# Fitting an antibody Fv to a bacterial (2Fe-2S)-binding protein

How do you grip a surface that is made mostly of loops and keeps changing its chemistry? At this site, histidines, a glutamine and an arginine sit among prolines, aromatic rings and aliphatic side chains. A binder has to cover the greasy parts while finding partners for the polar groups it takes away from water.

Our target is a bacterial (2Fe-2S)-binding protein, or possibly one domain of it: MFVAEKKLIHVTSTSDIPNTGFSFEVKNRKIALYMIKDKVYALDDRCTHMRIQMTKGFRNGDIIGCPVHGALFDIATGKVLQAPAYRDIPTFDVIVKNGEVYFDTDQIVDAPELKF

We start from this antibody Fv: VH: EVKLHQSGAELVNPGASVKISCKAPGYTIRLSAIEWVKQRPGHGLEWIGEILPIFDFINYNEKFKDKATFTADTSSNTAYMQLSSLTSDDSAVYYCAKSGFNYWGQGTTVTVSS VL: DIELTQSPSSMYASLGERVTITCKASQDIDINLNWFQQKPGKSPKTLIYHADKLQDGVPSRFSGSGSGQDYSLIISSLEFEDMGIYYCLQNFGYTTTFGGGTKLELK

Predicted structure:
Amino acid sequence: MFVAEKKLIHVTSTSDIPNTGFSFEVKNRKIALYMIKDKVYALDDRCTHMRIQMTKGFRNGDIIGCPVHGALFDIATGKVLQAPAYRDIPTFDVIVKNGEVYFDTDQIVDAPELKF
Amino acid sequence: EVKLHQSGAELVNPGASVKISCKAPGYTIRLSAIEWVKQRPGHGLEWIGEILPIFDFINYNEKFKDKATFTADTSSNTAYMQLSSLTSDDSAVYYCAKSGFNYWGQGTTVTVSS
Amino acid sequence: DIELTQSPSSMYASLGERVTITCKASQDIDINLNWFQQKPGKSPKTLIYHADKLQDGVPSRFSGSGSGQDYSLIISSLEFEDMGIYYCLQNFGYTTTFGGGTKLELK
Repeated sequence: MFVAEKKLIHVTSTSDIPNTGFSFEVKNRKIALYMIKDKVYALDDRCTHMRIQMTKGFRNGDIIGCPVHGALFDIATGKVLQAPAYRDIPTFDVIVKNGEVYFDTDQIVDAPELKF
Repeated sequence: EVKLHQSGAELVNPGASVKISCKAPGYTIRLSAIEWVKQRPGHGLEWIGEILPIFDFINYNEKFKDKATFTADTSSNTAYMQLSSLTSDDSAVYYCAKSGFNYWGQGTTVTVSS
Repeated sequence: DIELTQSPSSMYASLGERVTITCKASQDIDINLNWFQQKPGKSPKTLIYHADKLQDGVPSRFSGSGSGQDYSLIISSLEFEDMGIYYCLQNFGYTTTFGGGTKLELK
């Protein structure tokens, strides 16, 4: 059977994902990978408060923190947990096969990255 | 109920230090940044900085980095700001606030005498 | 630092009047703007957070609007208890900054 063409990319191995997150770029948008136990979660790598890289921030358990002003988010859901952020971080699907992480680039709708 | 309670007014000599406390019954300061703000009569409001204890994170306004020192004691659920080398310019009301600035302490008046 | 410019710096208004106070940021702050009221001798009271969200316990005559660099606080029908100084605050930039304030007095 023919499957609709997808733009899958290989990102990294699950063993190479740091505790503080693995950052990669697709269509000028930064995506962060985190491991919780044996599951991989993908989030936009930008805090919804300041759009600063979350992978340059902090982590305690399943909670990640913006490096400025203390916005907190849940890794598994992207849900905002604390002001000053009021919006959840966008999440993405990943495909994991034999410990290797793949990302469907069609999930990224074109939007220019805002610069600071 | 979220409330922020600050230590009482201080009258201090020039060159001395003062330590203001901010106790936050009703939520844990470990997970929420505490903000510090200065208000002088006629000078409006100035942000001094913030502390977020879960990460041992402190962010000072550059203007105050040599004036203010933040600490926190999560076991007593209390944040502290120490002001050093006091001058008349440091006479002000000082507020603590919860991250997001939706709850404010009652303020602590510091008066630097001559 | 991101500068906030409030207008007007002071104003007189009559009871029941619709009042508008503006706050202009020196750059896009993506609705990261709060409004608060301060009465003499009192701590600040937050009215609006995240540009247009009404804080619990604040009367519905208060509202906020705006995006990008331009924000407004609106009092739909002025009450006597609304006299005081109004401030905007942004916490989008590295350094949190405040507007210069707007003193609202009864005409």

The structures and the effects on binding all come from a prediction model, so treat them as plausible guesses, since none has been measured.

Numbering runs sequentially along each chain and follows no antibody scheme. Binder residues carry the label VH or VL, and unlabelled residues belong to the target. Each trial modifies the best design so far, which I call the incumbent.

## CDR-L3 and the target's histidines

We begin with VL G93P. The glycine sits in CDR-L3, where its backbone forms a hydrogen bond with the target's H69. Carrying this change, the complex is predicted to be less stable than the incumbent. The variant has no reliable pose, so we cannot read off new contacts. Proline lacks an amide hydrogen and restricts the backbone, and either property could upset a loop that binds through its main chain. We keep the glycine.

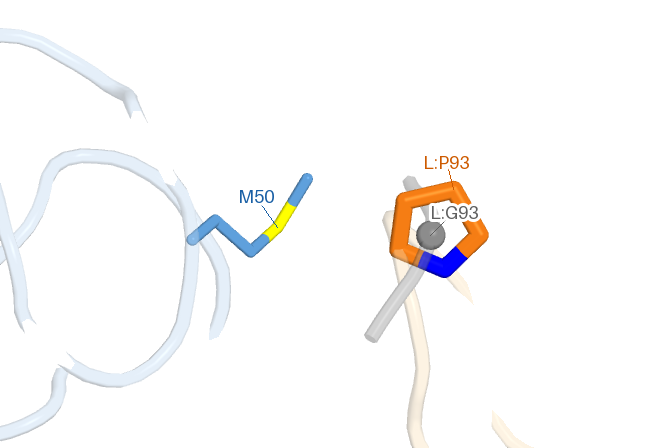
VL G93P near the target's M50, with the old side chain gray, the new one orange and target residues blue, as in all the close-ups. Dashes in these pictures mark polar contacts in a single prediction; the discussion ignores those that don't recur across predictions.

Trial 2 is VL N91H, in the same loop, where the asparagine's backbone hydrogen-bonds to H49. Binding-wise, the variant is predicted to be about unchanged. The histidine keeps that bond and also rests against H69 and P84. A main-chain bond can survive a swap of side chain, but the added packing brings no evident gain, and the incumbent stays.

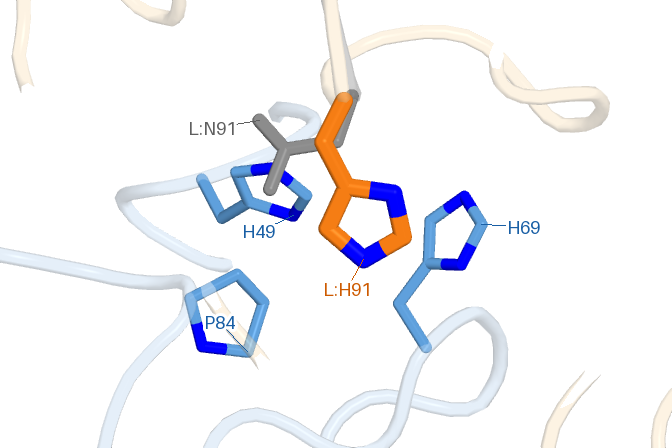
VL N91H with the target's H49, H69 and P84.

Trial 3 pairs VH A33S with VL N91H. The alanine, in CDR-H1, only grazes H69 and Q82, while the asparagine has its backbone bond to H49. What the pair does, basically, is leave predicted binding as it was. The serine brushes H69, G70 and Q82, and the histidine again keeps the backbone bond. Nearby, VL N32 gains a hydrogen bond to H49, and VL Y94 meets I52. Extra contacts, then, need not mean a better design. Neither change is adopted.

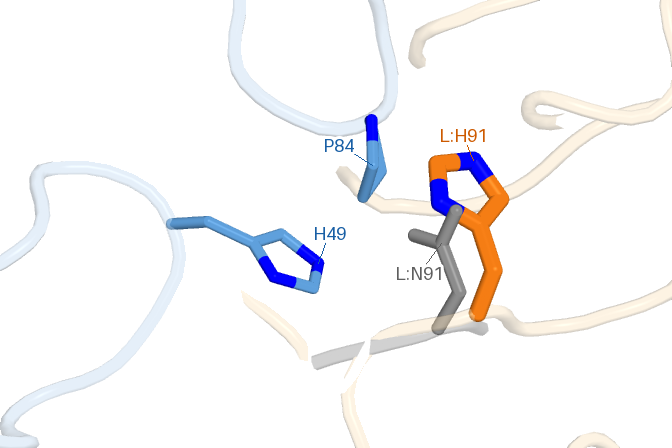
VL N91H, one of this trial's changes, with the target's H49 and P84.

Next comes VL F92I, replacing a CDR-L3 ring that lies against M50. When this change enters the incumbent, modelled binding is left essentially unchanged. The isoleucine leans on H49 instead. One hydrophobic contact seems to substitute for another, suggesting that the ring is dispensable. The starting design remains the incumbent.

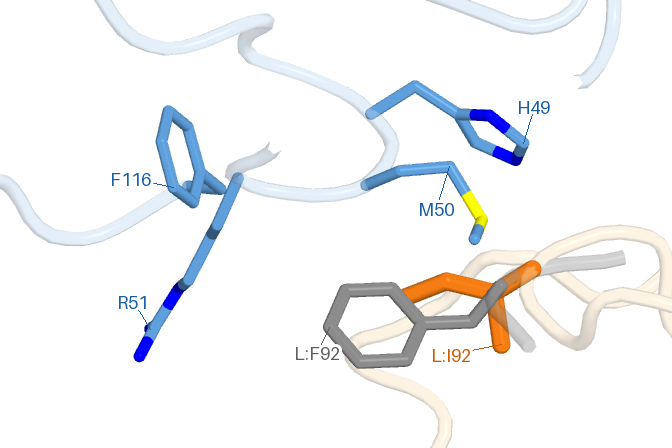
VL F92I with the target's H49, M50, R51 and F116.

## The VH loops, from F58 to P84

Trial 5 is VH L31Y, in CDR-H1. The leucine holds Q82 through a backbone hydrogen bond. The status of this change: predicted affinity improved over the incumbent. The tyrosine preserves the bond and lies against F58 and N60, both on target strands. Elsewhere, VH A33 gains a backbone-to-backbone hydrogen bond with H69, and both VH A33 and VH L52 now press against that histidine.

A broad ring with a polar tip plausibly suits a patch made of an aromatic and an amide, and it may help seat the neighbouring loops. We carry VH L31Y forward.

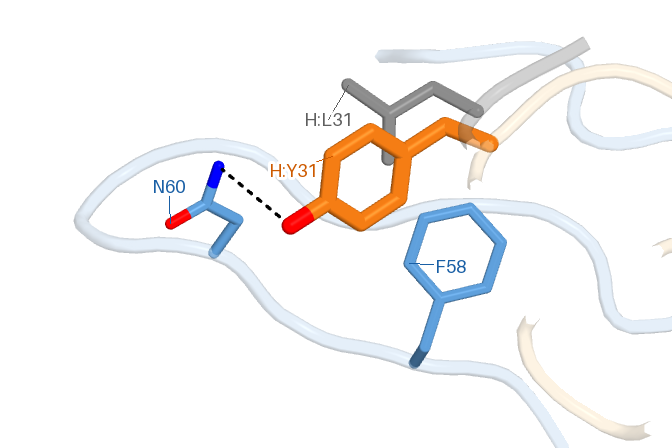
VH L31Y with the target's F58 and N60, the old binder laid onto the new pose.

Now take VH G100K, in CDR-H3, where the glycine makes only glancing contact with P84 and Y86. The prediction: a far worse binder. No trustworthy pose emerges, so the explanation is tentative. There may be little room for a side chain here, or the loop may need a backbone shape that glycine adopts most easily. The incumbent stands.

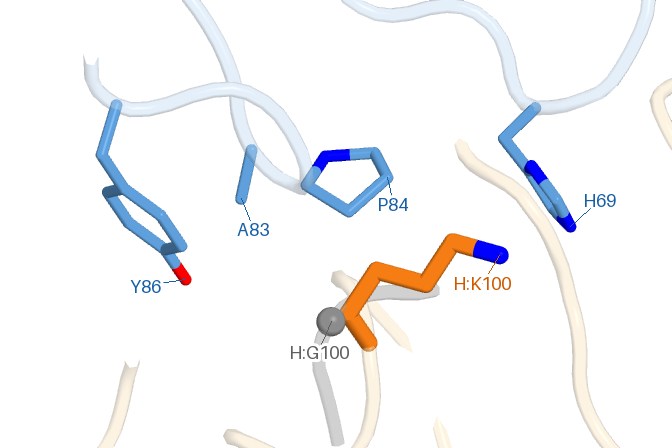
VH G100K with the target's H69, A83, P84 and Y86, the variant laid onto the earlier design's pose.

Trial 7 is VH F55N, in CDR-H2. In the incumbent, this phenylalanine lies across G57, F58 and P67. With the change, the modelled complex appears far more stable. The asparagine gives up that packing and hydrogen-bonds to the backbone of P67, while VH L52 settles against G70.

Why might less hydrophobic surface help? A proline's backbone offers a carbonyl oxygen, which an amide can satisfy and a phenyl ring cannot. The smaller residue may also let the loop sit closer. VH F55N joins the incumbent.

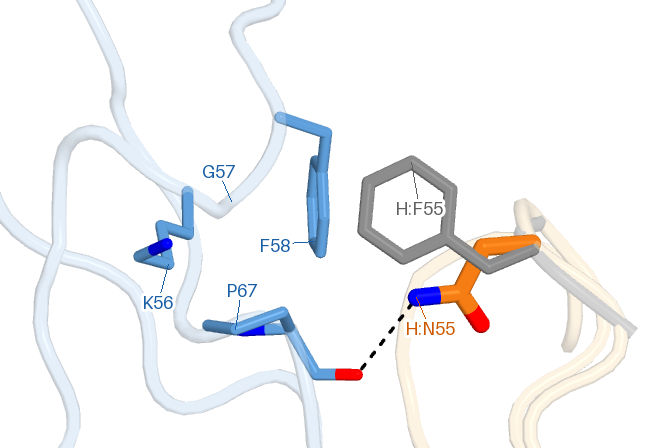
VH F55N with the target's K56, G57, F58 and P67.

## CDR-H3 and the loop from Q82 to R87

Trial 8 is VH G100P, at a glycine that now skims A83, P84 and Y86. In binding terms, the variant is predicted to be severely impaired. The proline does pack against A83 and P84, but VL I31 loses its contact with R87. Filling this space may displace the target loop or distort CDR-H3. We leave the change behind.

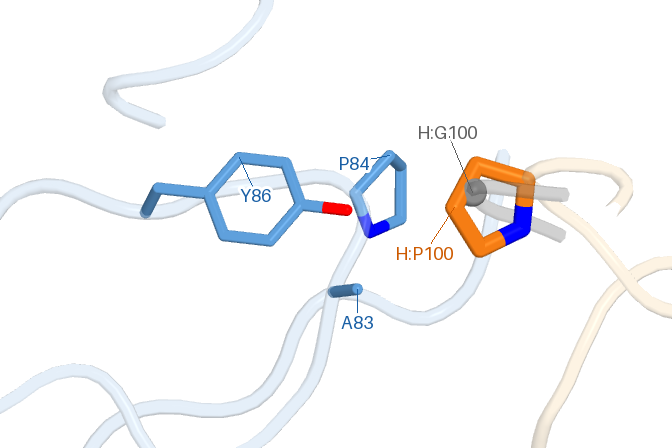
VH G100P with the target's A83, P84 and Y86.

Trial 9 combines VH S99N with VL N32D. The CDR-H3 serine lightly touches H69, A83 and P84, and the CDR-L1 asparagine lightly touches H49 and P84. What these changes do is sharply reduce predicted binding. The new asparagine rests on Q82 and the aspartate hydrogen-bonds to H49, but VL D30 loses its salt bridge to R51. Added bulk in CDR-H3 could be responsible, as could a new charge close to VL D30. We cannot separate the two, and neither is kept.

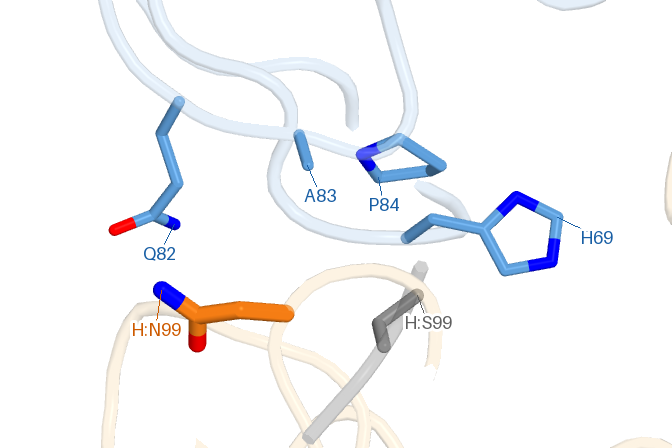
VH S99N, one of this trial's changes, with the target's H69, Q82, A83 and P84.

Trial 10 is VH G100E, again at the glycine beside A83, P84 and Y86. When it is introduced, predicted binding is greatly weakened, and the model finds no convincing pose. Both charges and the neutral proline have now fared badly, which points toward space or backbone geometry as the common cause. The glycine stays.

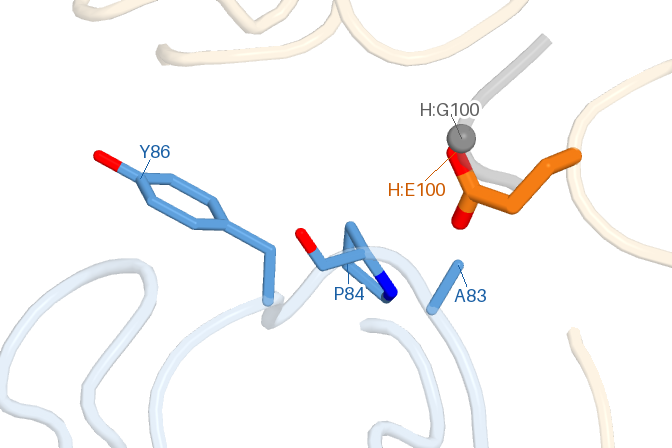
VH G100E with the target's A83, P84 and Y86.

Then comes VH K98A, at the base of CDR-H3, where the lysine hydrogen-bonds to Q82. Here the status is a large drop in predicted affinity. The alanine makes no lasting contact with the target. Lysine presumably supplies the reach and the donor group that Q82 needs, and it may also support its own loop. We keep it.

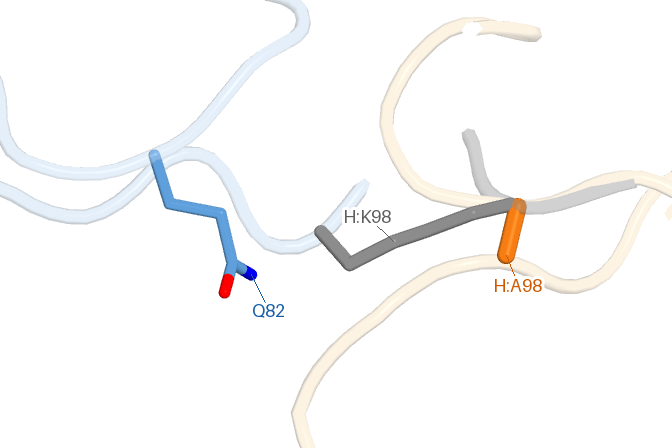
VH K98A with the target's Q82.

## Around H69 and its flanks

Trial 12 brings together VH E50D and VL F92A. The glutamate, in CDR-H2, hydrogen-bonds to H69, while the phenylalanine by now only brushes H49, M50 and R51. The computed verdict: a better binder. The aspartate keeps the bond to H69, and the alanine stays in light contact with H49 and M50. VL Y94 gains packing against V68, although the salt bridge from VL D30 to R51 disappears.

Trimming these side chains may let the Fv settle more comfortably, but we cannot say which change deserves the credit. Both go forward. Notice that losing the R51 bridge is compatible with a predicted gain.

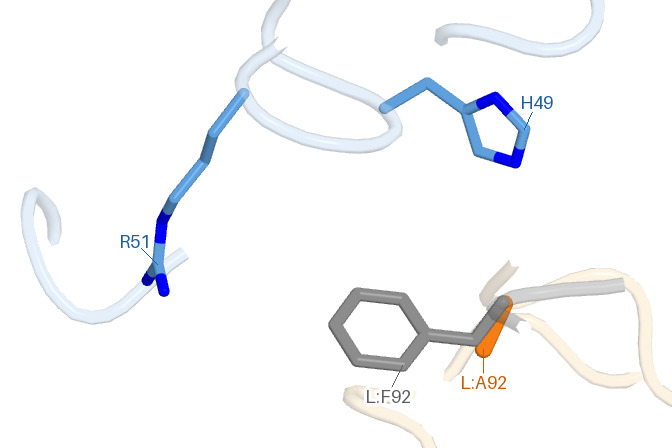
VL F92A, one of this trial's changes, with the target's H49 and R51.

Trial 13 is VH Y31L/D50E, which restores the starting residues at both positions. The tyrosine covers F58 and N60 and bonds through its backbone to Q82, and the aspartate bonds to H69. Carrying this pair, the complex is predicted to be far less stable than the incumbent.

The leucine retains N60 and Q82 but loses F58, while the glutamate both bonds to H69 and packs against it. VH R30 gains a hydrogen bond to N60, and VL I31 comes away from R87. The result fits the value of tyrosine seen in trial 5, though the longer acid may contribute too. The incumbent is retained.

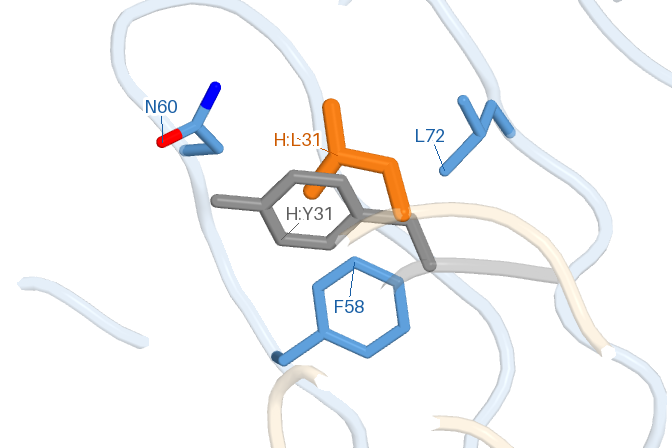
VH Y31L, one of this trial's changes, with the target's F58, N60 and L72.

## CDR-H3 against A83 and P84

Trial 14 puts VH G100P into the present incumbent, whose glycine still just grazes A83, P84 and Y86. Binding-wise, the variant is predicted to be impaired. Proline again packs against A83 and P84, and this time VH K98 loses its hydrogen bond to Q82. The local contact seems to come at a neighbour's expense, so the change is dropped.

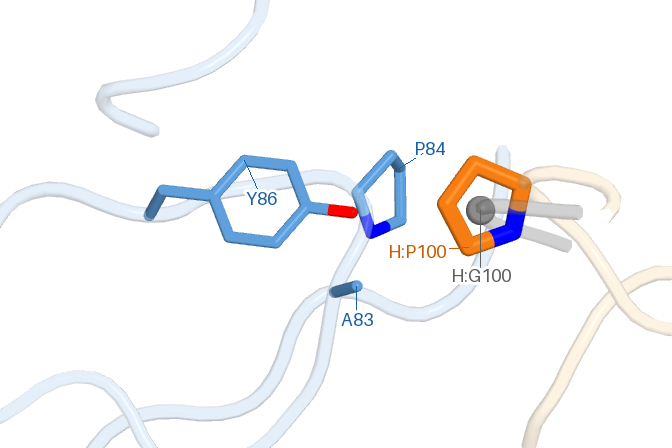
VH G100P in this background, with the target's A83, P84 and Y86.

Trial 15 is VH G100V, at the same lightly touching glycine. What this change does is greatly reduce predicted binding. Valine packs against A83 and P84, but both the bond from VH K98 to Q82 and the contact of VL I31 with R87 are lost. Every replacement tried here fares worse, whatever its chemistry, so glycine's small size or conformational freedom is probably what matters. The incumbent holds.

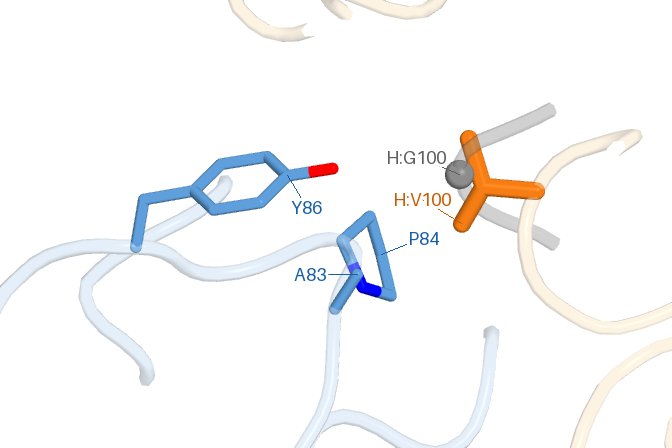
VH G100V with the target's A83, P84 and Y86.

## What this target wants

The best design overall comes from trial 12 and carries VH L31Y/E50D/F55N with VL F92A. It is predicted to bind far better than the start, with a confidently modelled interface.

Here is its sequence: VH: EVKLHQSGAELVNPGASVKISCKAPGYTIRYSAIEWVKQRPGHGLEWIGDILPINDFINYNEKFKDKATFTADTSSNTAYMQLSSLTSDDSAVYYCAKSGFNYWGQGTTVTVSS VL: DIELTQSPSSMYASLGERVTITCKASQDIDINLNWFQQKPGKSPKTLIYHADKLQDGVPSRFSGSGSGQDYSLIISSLEFEDMGIYYCLQNAGYTTTFGGGTKLELK

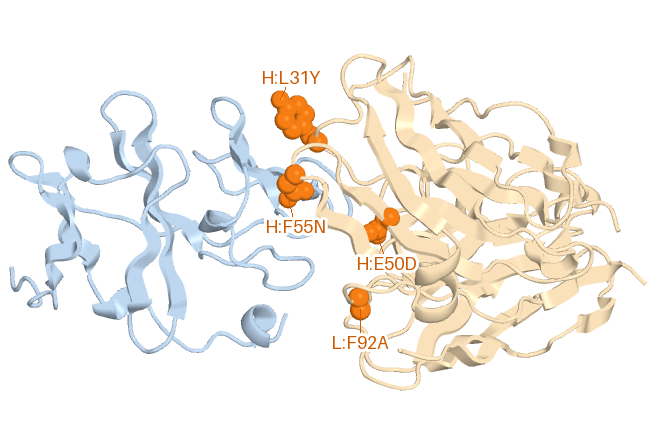
The whole final complex, with the target pale blue, the binder pale orange and the side chains that differ from the start as orange spheres.

The predictions favor tyrosine at VH 31 to cover F58 and N60, a small amide at VH 55 for the backbone of P67, and lysine at VH 98 to reach Q82. Around H69, they favor an acid at VH 50 alongside the contacts of VH A33 and VH L52. The preference for aspartate there comes only from paired changes, as does the case for alanine at VL 92, a position that seems not to need a ring.

Other modelled contacts complete the interface, though most have not been probed. VH I54 meets F58, VH F57 meets V68, and VL Y94 covers M50, I52 and V68. VL Y49 and VL H50 lie against Y86, VL D30 and VL I31 hold R87, and the backbone of VL N91 bonds to H49.

The predictions argue against proline at VL 93, against combining VH S99N with VL N32D, and most consistently against replacing the glycine at VH 100. They favor side chains that fit without disturbing their neighbours, even where a larger residue would touch more of the target.